A binder for this site on Sm protein B has to cover a chemically mixed surface, where the target's nonpolar V40 and V59 and aromatic Y33 and Y36 lie among acids, amides and bases. Burying the greasy groups is generally favorable, but polar groups that lose their water need new partners.

The target sequence is: MVLPLDVLDDNLESRMRLILKDGRRLRGEFIGYDQYMNVVLEDTEEETDESTRRLGTVVLRGNNVVSMVLDE

The starting design, an 82-residue minibinder, is: MSESEILRELLKEGFKGIEAVNGDYDDDGKLLYYAILIKEEYLKDVKDIVEFLKKRYPNRKIEVVPVIGRKKRAIIYVYIIN

A model of the two together, with the target as the first chain:
């Protein structure tokens, strides 16, 4: 799924929950994006059924994002 | 070349403000580029960082792209295939 630009702008600085193509589930503060639709997350956590792993700041390829929703 | 190697080299050269170094891969698992995220306070150093990377990796394409967000950041892309 390619993220539309207006959704990206509307959710800047929001904490988001993401599902990636490879099945990884991430949470983090959405702090920015670039012209290639790559997204920058801060305070990022990866969740598995058994554990949570802290990733810090990451740059994600937008093409790999299946869903991105508010993490309230 | 690896994410930790790039970060180590930049730090050894004295560059600060490297928020992240991430490799990005296509659907087949092939590495496309490294993305180097530069925090706002160190954007003045981006030109020098790019010059260093061009000397270190003379055959790679290097691109600087602004990050859209509340704080200004930049991503330096170092492509694996030039």
């Amino acid at each position: 799924m390619v993220l539309p630009l207006d959704v990206l702008d509307d959710n800047l600085e929001s904490r988001m929950r993401l599902i990636l193509k490879d099945g990884r589930r991430l949470r983090g503060e959405f702090i920015g994006y670039d012209q290639y639709m790559n997204v920058v997350l801060e305070d990022t956590e990866e969740e598995t059924d058994e554990s949570t792993r802290r990733l810090g700041t990451v740059v994600l390829r937008g093409n790999n994002v299946v869903s991105m929703v508010l993490d309230e | 070349m690896s994410e930790s190697e790039i970060l180590r080299e930049l730090l050894k050269e004295g560059f600060k403000g490297i928020e992240a170094v991430n490799g990005d891969y296509d659907d087949d698992g092939k590495l496309l580029y490294y993305a180097i995220l530069i925090k706002e306070e160190y954007l003045k150093d981006v030109k020098d960082i790019v010059e260093f990377l061009k000397k270190r990796y003379p055959n790679r394409k290097i691109e600087v792209v602004p990050v859209i967000g509340r704080k200004k950041r930049a991503i330096i892309y170092v492509y694996i295939i030039n």

All structures and outcomes here come from computer prediction, and none from experiment. Each step makes a few swaps in the parent, meaning the best design so far. Swapped positions always belong to the binder, and target residues are identified as such, since both chains start with a Y33.

Would A to T at position 20, with D to Y at position 27, help or hurt the interaction? Neither, really, in the prediction, so the starting design remains the parent. On the first strand, T20 keeps alanine's contact with target T57 and adds a hydrogen bond to its backbone. Loop residue 27 only grazes the target as either side chain. The new bond may just repay the cost of taking a hydroxyl out of water.

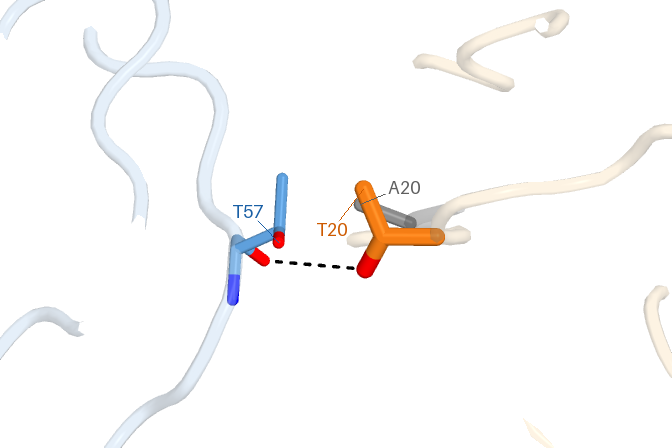
A to T at position 20 beside target T57, with the old side chain gray, the new one orange and the target blue. Throughout, dashed lines are the polar contacts of just the one model drawn; the description keeps to bonds found in a majority of the models.

If G to A at position 69 and I to L at position 75 went into the binder, would the complex be more or less stable? Less stable, by prediction, and both are dropped. Loop residue 69 stays at the fringe. On the fourth strand, L75 keeps the contact with target V59 and reaches target D34, but binder A35 loses its own contact with that valine. Leucine's different branching may disturb the packing there.

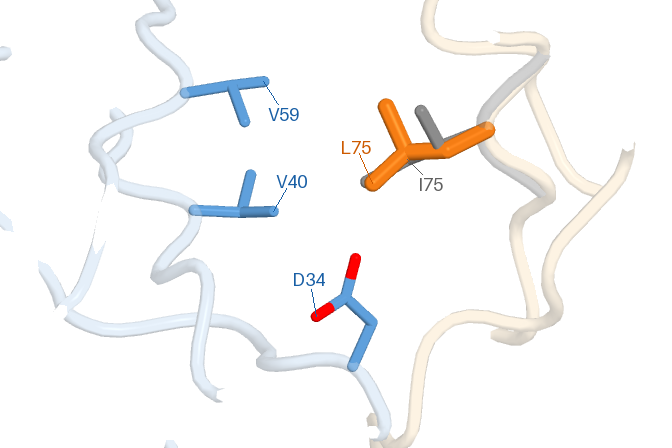
I to L at position 75, with target D34, V40 and V59.

What's the likely effect of N to Q at position 22, Y to F at position 33 and I to L at position 80? A predicted loss in binding, so the parent stands. The longer Q22 rests against target V59 without asparagine's hydrogen bond to its backbone. F33, lacking a hydroxyl, gives up the bond to target N38 and leans on target R61. Residue 80 makes no lasting contact. The lost polar pairings are plausible causes, though their shares cannot be separated.

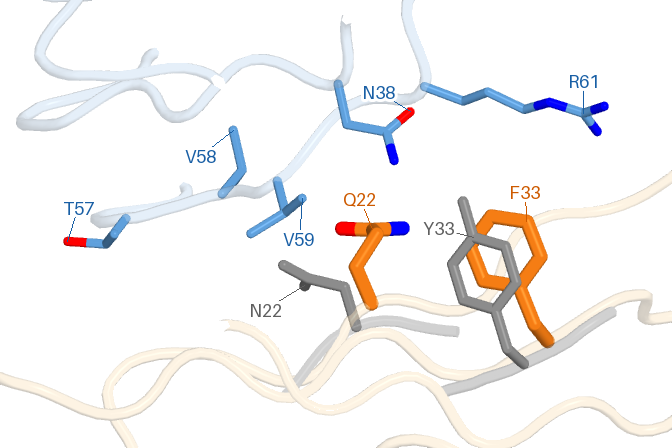
N to Q at position 22 and Y to F at position 33, with target N38, V59 and R61.

Would Y to R at position 33, I to V at position 38 and V to A at position 65 be a gain or a loss for binding? A computed loss, and none is kept. R33 only brushes target N38, to which tyrosine hydrogen-bonds. On the third strand, A65 still meets target D34 but trades target Q35 for Y36. Binder residue 38 is off the interface. New contacts elsewhere, including a salt bridge from binder R73 to target E42, apparently do not compensate.

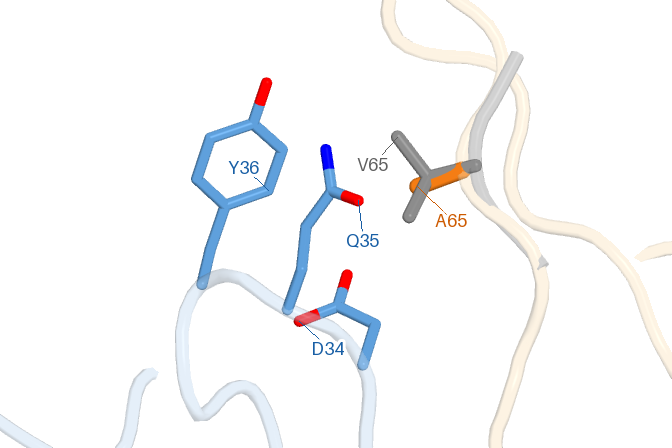
V to A at position 65, with target D34, Q35 and Y36.

Would L to I at position 32 and E to R at position 63 help or hurt? They are predicted to hurt, and are set aside. The parent's E63 both lies against target Y36 and hydrogen-bonds to it, whereas R63 hardly reaches it. Residue 32 loses only a faint touch on target R61. A carboxylate is a good acceptor for a tyrosine hydroxyl, which makes position 63 the likelier cause.

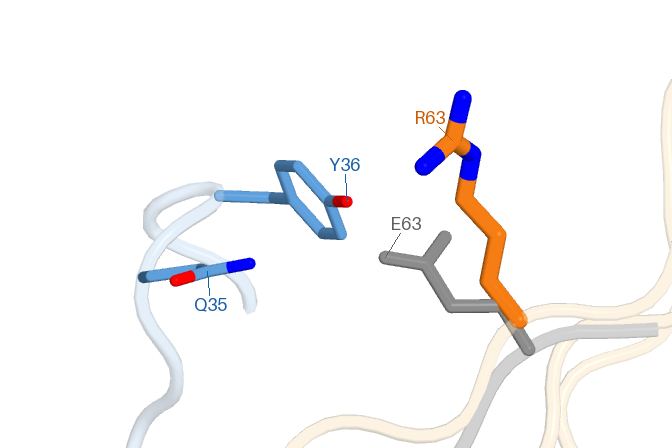
E to R at position 63, with target Q35 and Y36.

With E to Y at position 19, V to L at position 67 and Y to N at position 77, would the complex be more or less stable? Far less stable, as modelled, and the parent stays. The binder cannot be placed reliably, so there are no new contacts to read. In the parent, E19 is near target E42, V67 covers target G32 and Y33, and Y77 bonds to target D34 and N38 while touching target Y36. A short asparagine probably cannot span that patch, but any of the swaps could contribute.

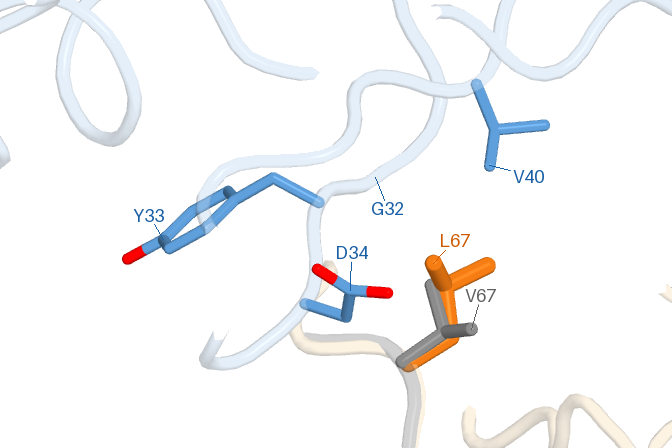
V to L at position 67, with target G32, Y33, D34 and V40.

What's the likely effect of N to Y at position 22 and I to Y at position 68? A loss in binding is expected, so neither is kept, and the binder's placement is uncertain. In the parent, N22 bonds to the backbone of target V59, and I68 pairs backbone to backbone with target Y33. Bulky rings may not fit where the chains approach so closely.

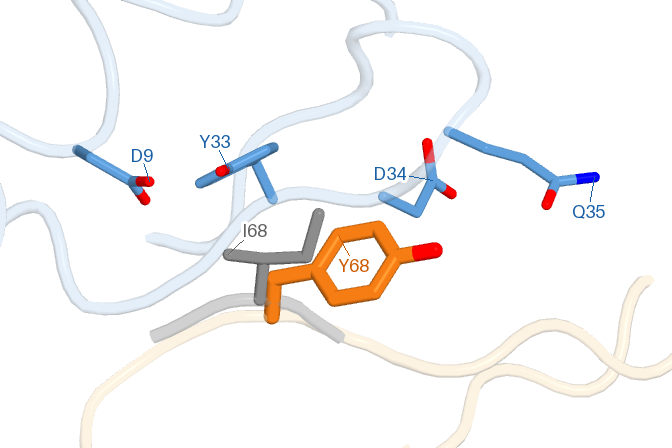
I to Y at position 68, with target D9, Y33, D34 and Q35.

Would V to A at position 65 and V to I at position 67 be a gain or a loss? A large predicted loss, leaving the parent in place. No trustworthy bound arrangement emerges. The parent's valines lie along the target from G32 to Q35, and shrinking one while enlarging the other may spoil a close fit.

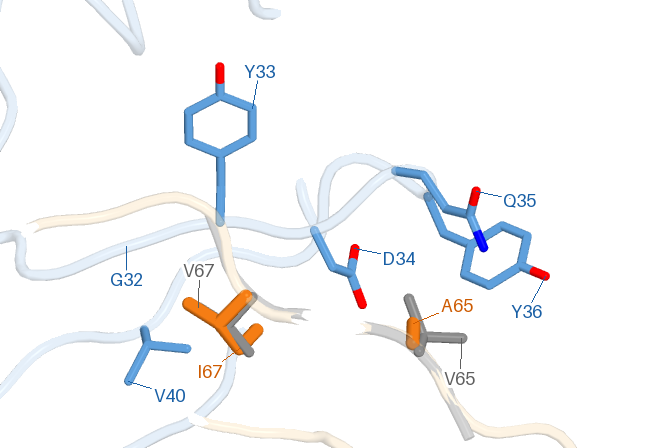
V to A at position 65 and V to I at position 67, with target G32 through Y36 and V40.

Would G to P at position 23 and Y to R at position 33 help or hurt? They hurt badly in the prediction, which finds no dependable docking, and both are discarded. G23 has no steady target contact, but it sits between binder N22 and D24, which do. Proline lacks a backbone NH and could distort that strand, while the other swap removes the hydroxyl that pairs with target N38.

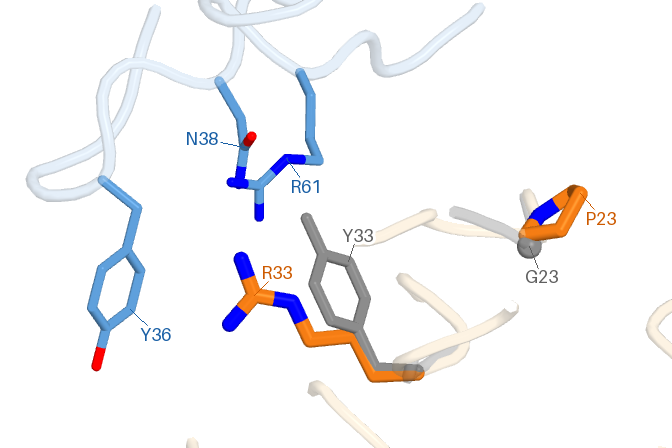
G to P at position 23 and Y to R at position 33, with target Y36, N38 and R61.

If A to L at position 20 and L to W at position 32 went in, would the complex be more or less stable? Less stable, as computed, so the parent holds. L20 extends alanine's contact from target T57 to V58 and V59, while W32, like leucine, only skims target R61. However, binder L37 comes away from target V40 and V59, and binder V65 from target Q35. Added bulk may prop the surfaces apart.

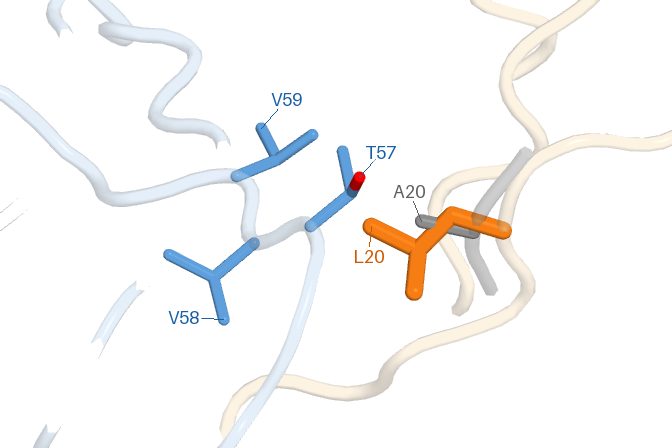
A to L at position 20, with target T57, V58 and V59.

What's the likely effect of Y to T at position 33 and P to Y at position 66? Likely a loss in modelled binding, and neither goes forward. The short T33 forfeits the bond to target N38, and Y66 is as marginal to the interface as proline. Binder V67 gains contact with target V40. Losing proline's rigidity could matter, but the contacts do not settle the cause.

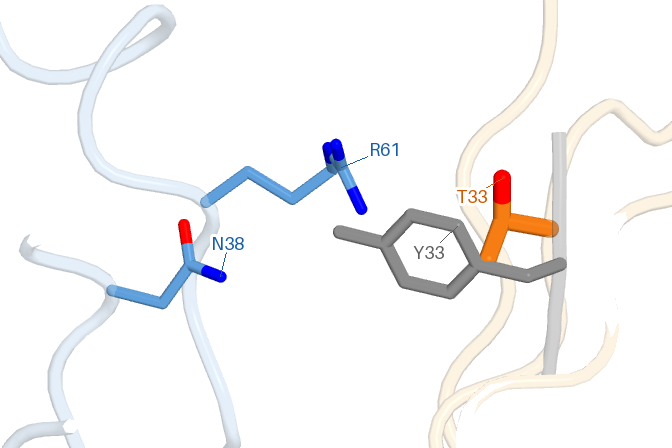
Y to T at position 33, with target N38 and R61.

Would V to P at position 67 and I to A at position 68 be a gain or a loss for binding? A large loss is predicted, with no reliable placement, and the pair is rejected. In the parent, this loop lies on target G32 and Y33 and bonds to the latter's backbone. Proline may bend it out of register, while alanine offers less nonpolar surface.

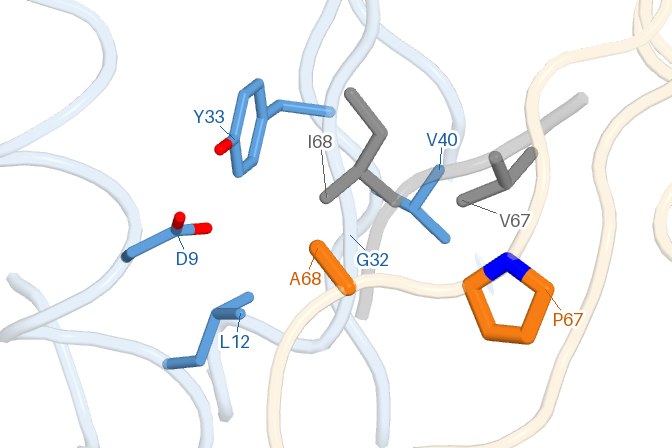
V to P at position 67 and I to A at position 68, with target G32, Y33 and V40.

Would E to A at position 19 and A to V at position 35 help or hurt? Hurt, by prediction, so the parent is unchanged. A19 removes a negative charge beside target E42, and binder R73 forms a salt bridge with that glutamate, both of which look favorable. On the second strand, V35 meets target V59 as alanine does. It may be too bulky there, though the contacts alone do not explain the loss.

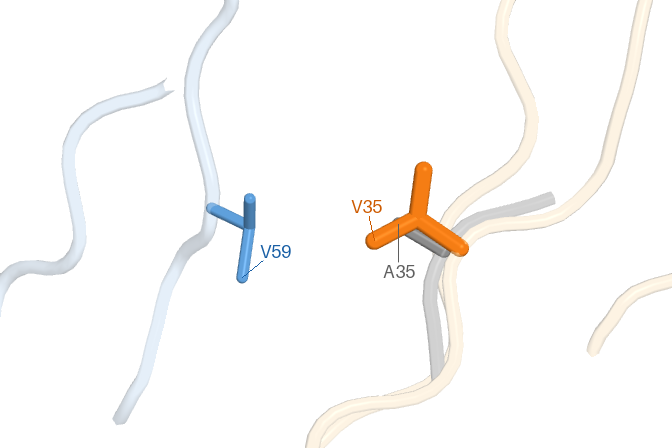
A to V at position 35, with target V59.

If E to Q at position 19 and R to H at position 60 went in, would the complex be more or less stable? More stable, as modelled, and this design becomes the parent. Q19 replaces a like-charge encounter with a hydrogen bond to target E42 and also rests on target T57. Binder R73 bridges to the same glutamate, although the salt bridge from binder D24 to target R61 and some packing are lost. Residue 60 has no steady contact either way, so the neutral amide at 19 is the likelier source of the gain.

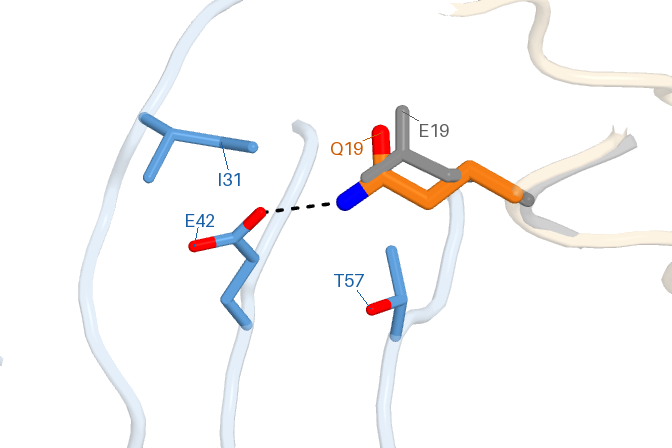
E to Q at position 19, with target I31, E42 and T57.

What's the likely effect of V to A at position 64 and R to K at position 70? A predicted gain in binding, and both join the parent. Residue 64 stays off the target, and K70 lies against target E13 as arginine does. The differences appear elsewhere: binder Y25 gains a backbone hydrogen bond with target N64, V67 regains target Y33, and I75 reaches target D34. This suggests a resettling of the binder that cannot be assigned to either swap.

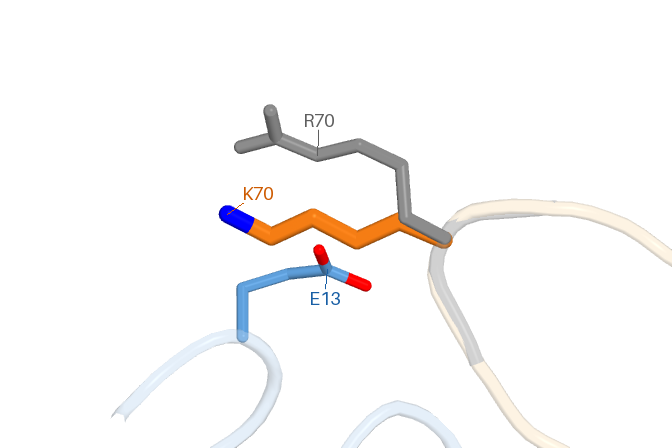
R to K at position 70, with target E13.

Would L to I at position 37, I to L at position 68 and R to P at position 73 be a gain or a loss? A large computed loss, and all are dropped. Residue 37 shifts from target V40 to V59, while L68 preserves the backbone bond and packing with target Y33. P73 loses arginine's salt bridge to target E42 and most of its contact with target I31, making it the leading suspect.

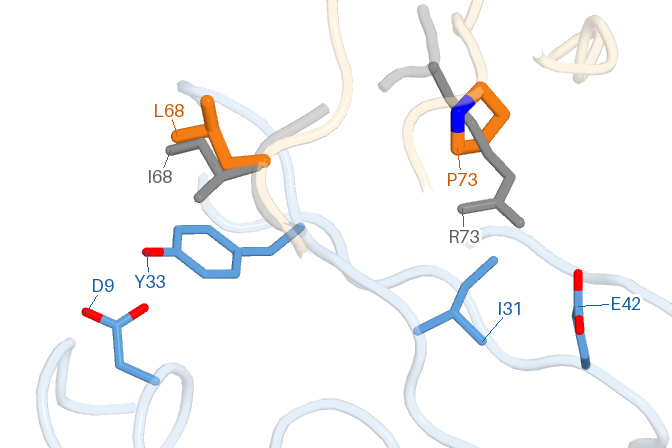
I to L at position 68 and R to P at position 73, with target I31, Y33 and E42.

Would Y to R at position 33 and I to S at position 68 help or hurt? They are expected to hurt greatly, and the parent stays. R33 gives up the bond to target N38 and puts a positive charge near target R61. S68 retains the contacts with target Y33, though with a smaller, polar side chain. Binder Y25, L32 and R73 lose their links to target N64, R61 and E42, respectively. Repulsion and thinner packing may both contribute.

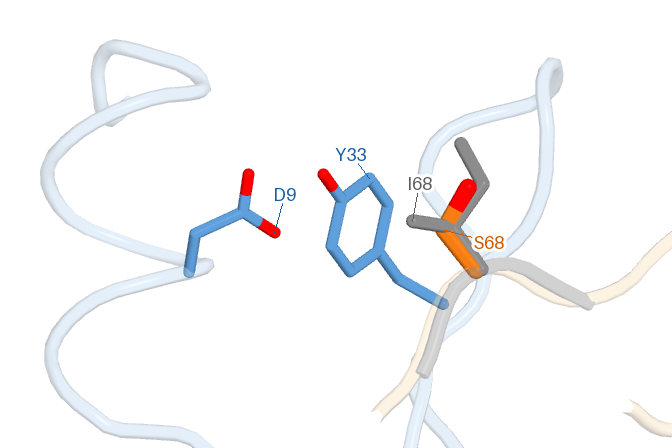
I to S at position 68, with target D9 and Y33.

With N to S at position 22, D to L at position 24 and Y to K at position 33, would the complex be more or less stable? More stable, by prediction, and all are kept. The small S22 preserves the bond to the backbone of target V59. Where aspartate touches only target R61, L24 also covers target N38 and V59. K33 barely meets target N38, so tyrosine's hydrogen bond is dispensable in this setting. Leucine's broader packing plausibly compensates, although its effect is not isolated.

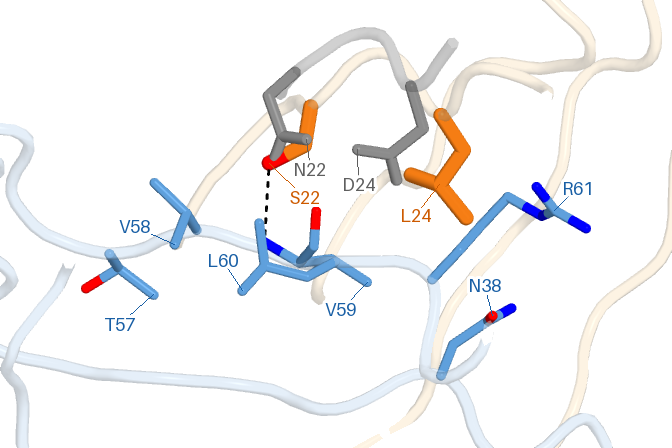
N to S at position 22 and D to L at position 24, with target N38, V59 and R61.

That design is the best overall, and its predicted binding is far better than the starting design's. It carries Q19, S22, L24, K33, H60, A64 and K70, and its interface is modelled with confidence.

Its sequence is: MSESEILRELLKEGFKGIQAVSGLYDDDGKLLKYAILIKEEYLKDVKDIVEFLKKRYPNHKIEAVPVIGKKKRAIIYVYIIN

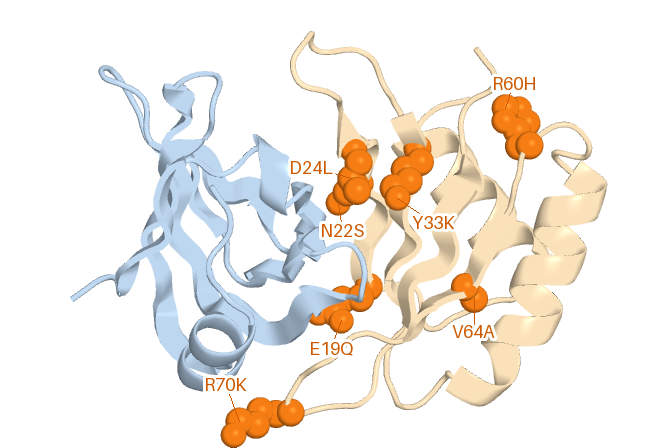
The whole final complex, with the target pale blue, the binder pale orange and side chains that differ from the start as orange spheres.

Because the swaps come in groups, lessons about single positions are inferences. The predictions favor a first strand with a neutral hydrogen-bonding residue at 19 facing target E42, a small residue at 20, a short polar one at 22 for the backbone of target V59, and leucine at 24 beside target N38 and R61. Around target V40 and V59, they favor the nonpolar set of binder A35, L37 and I75.

Along target G32 to Y36, they favor valines at binder positions 65 and 67, isoleucine at 68 with its backbone pairing, and the hydrogen bonds of E63 and Y77. In the adjoining binder loop, K70 rests on target E13 and R73 supplies a positive partner for target E42.

The predictions argue against an acid at binder position 19, large side chains at 20 or 22, extra bulk at 35, and proline at 23, 67 or 73. Binder position 33 accepts lysine alongside S22 and L24, whereas every design with arginine there fares worse, as does every design that alters V67 or I68.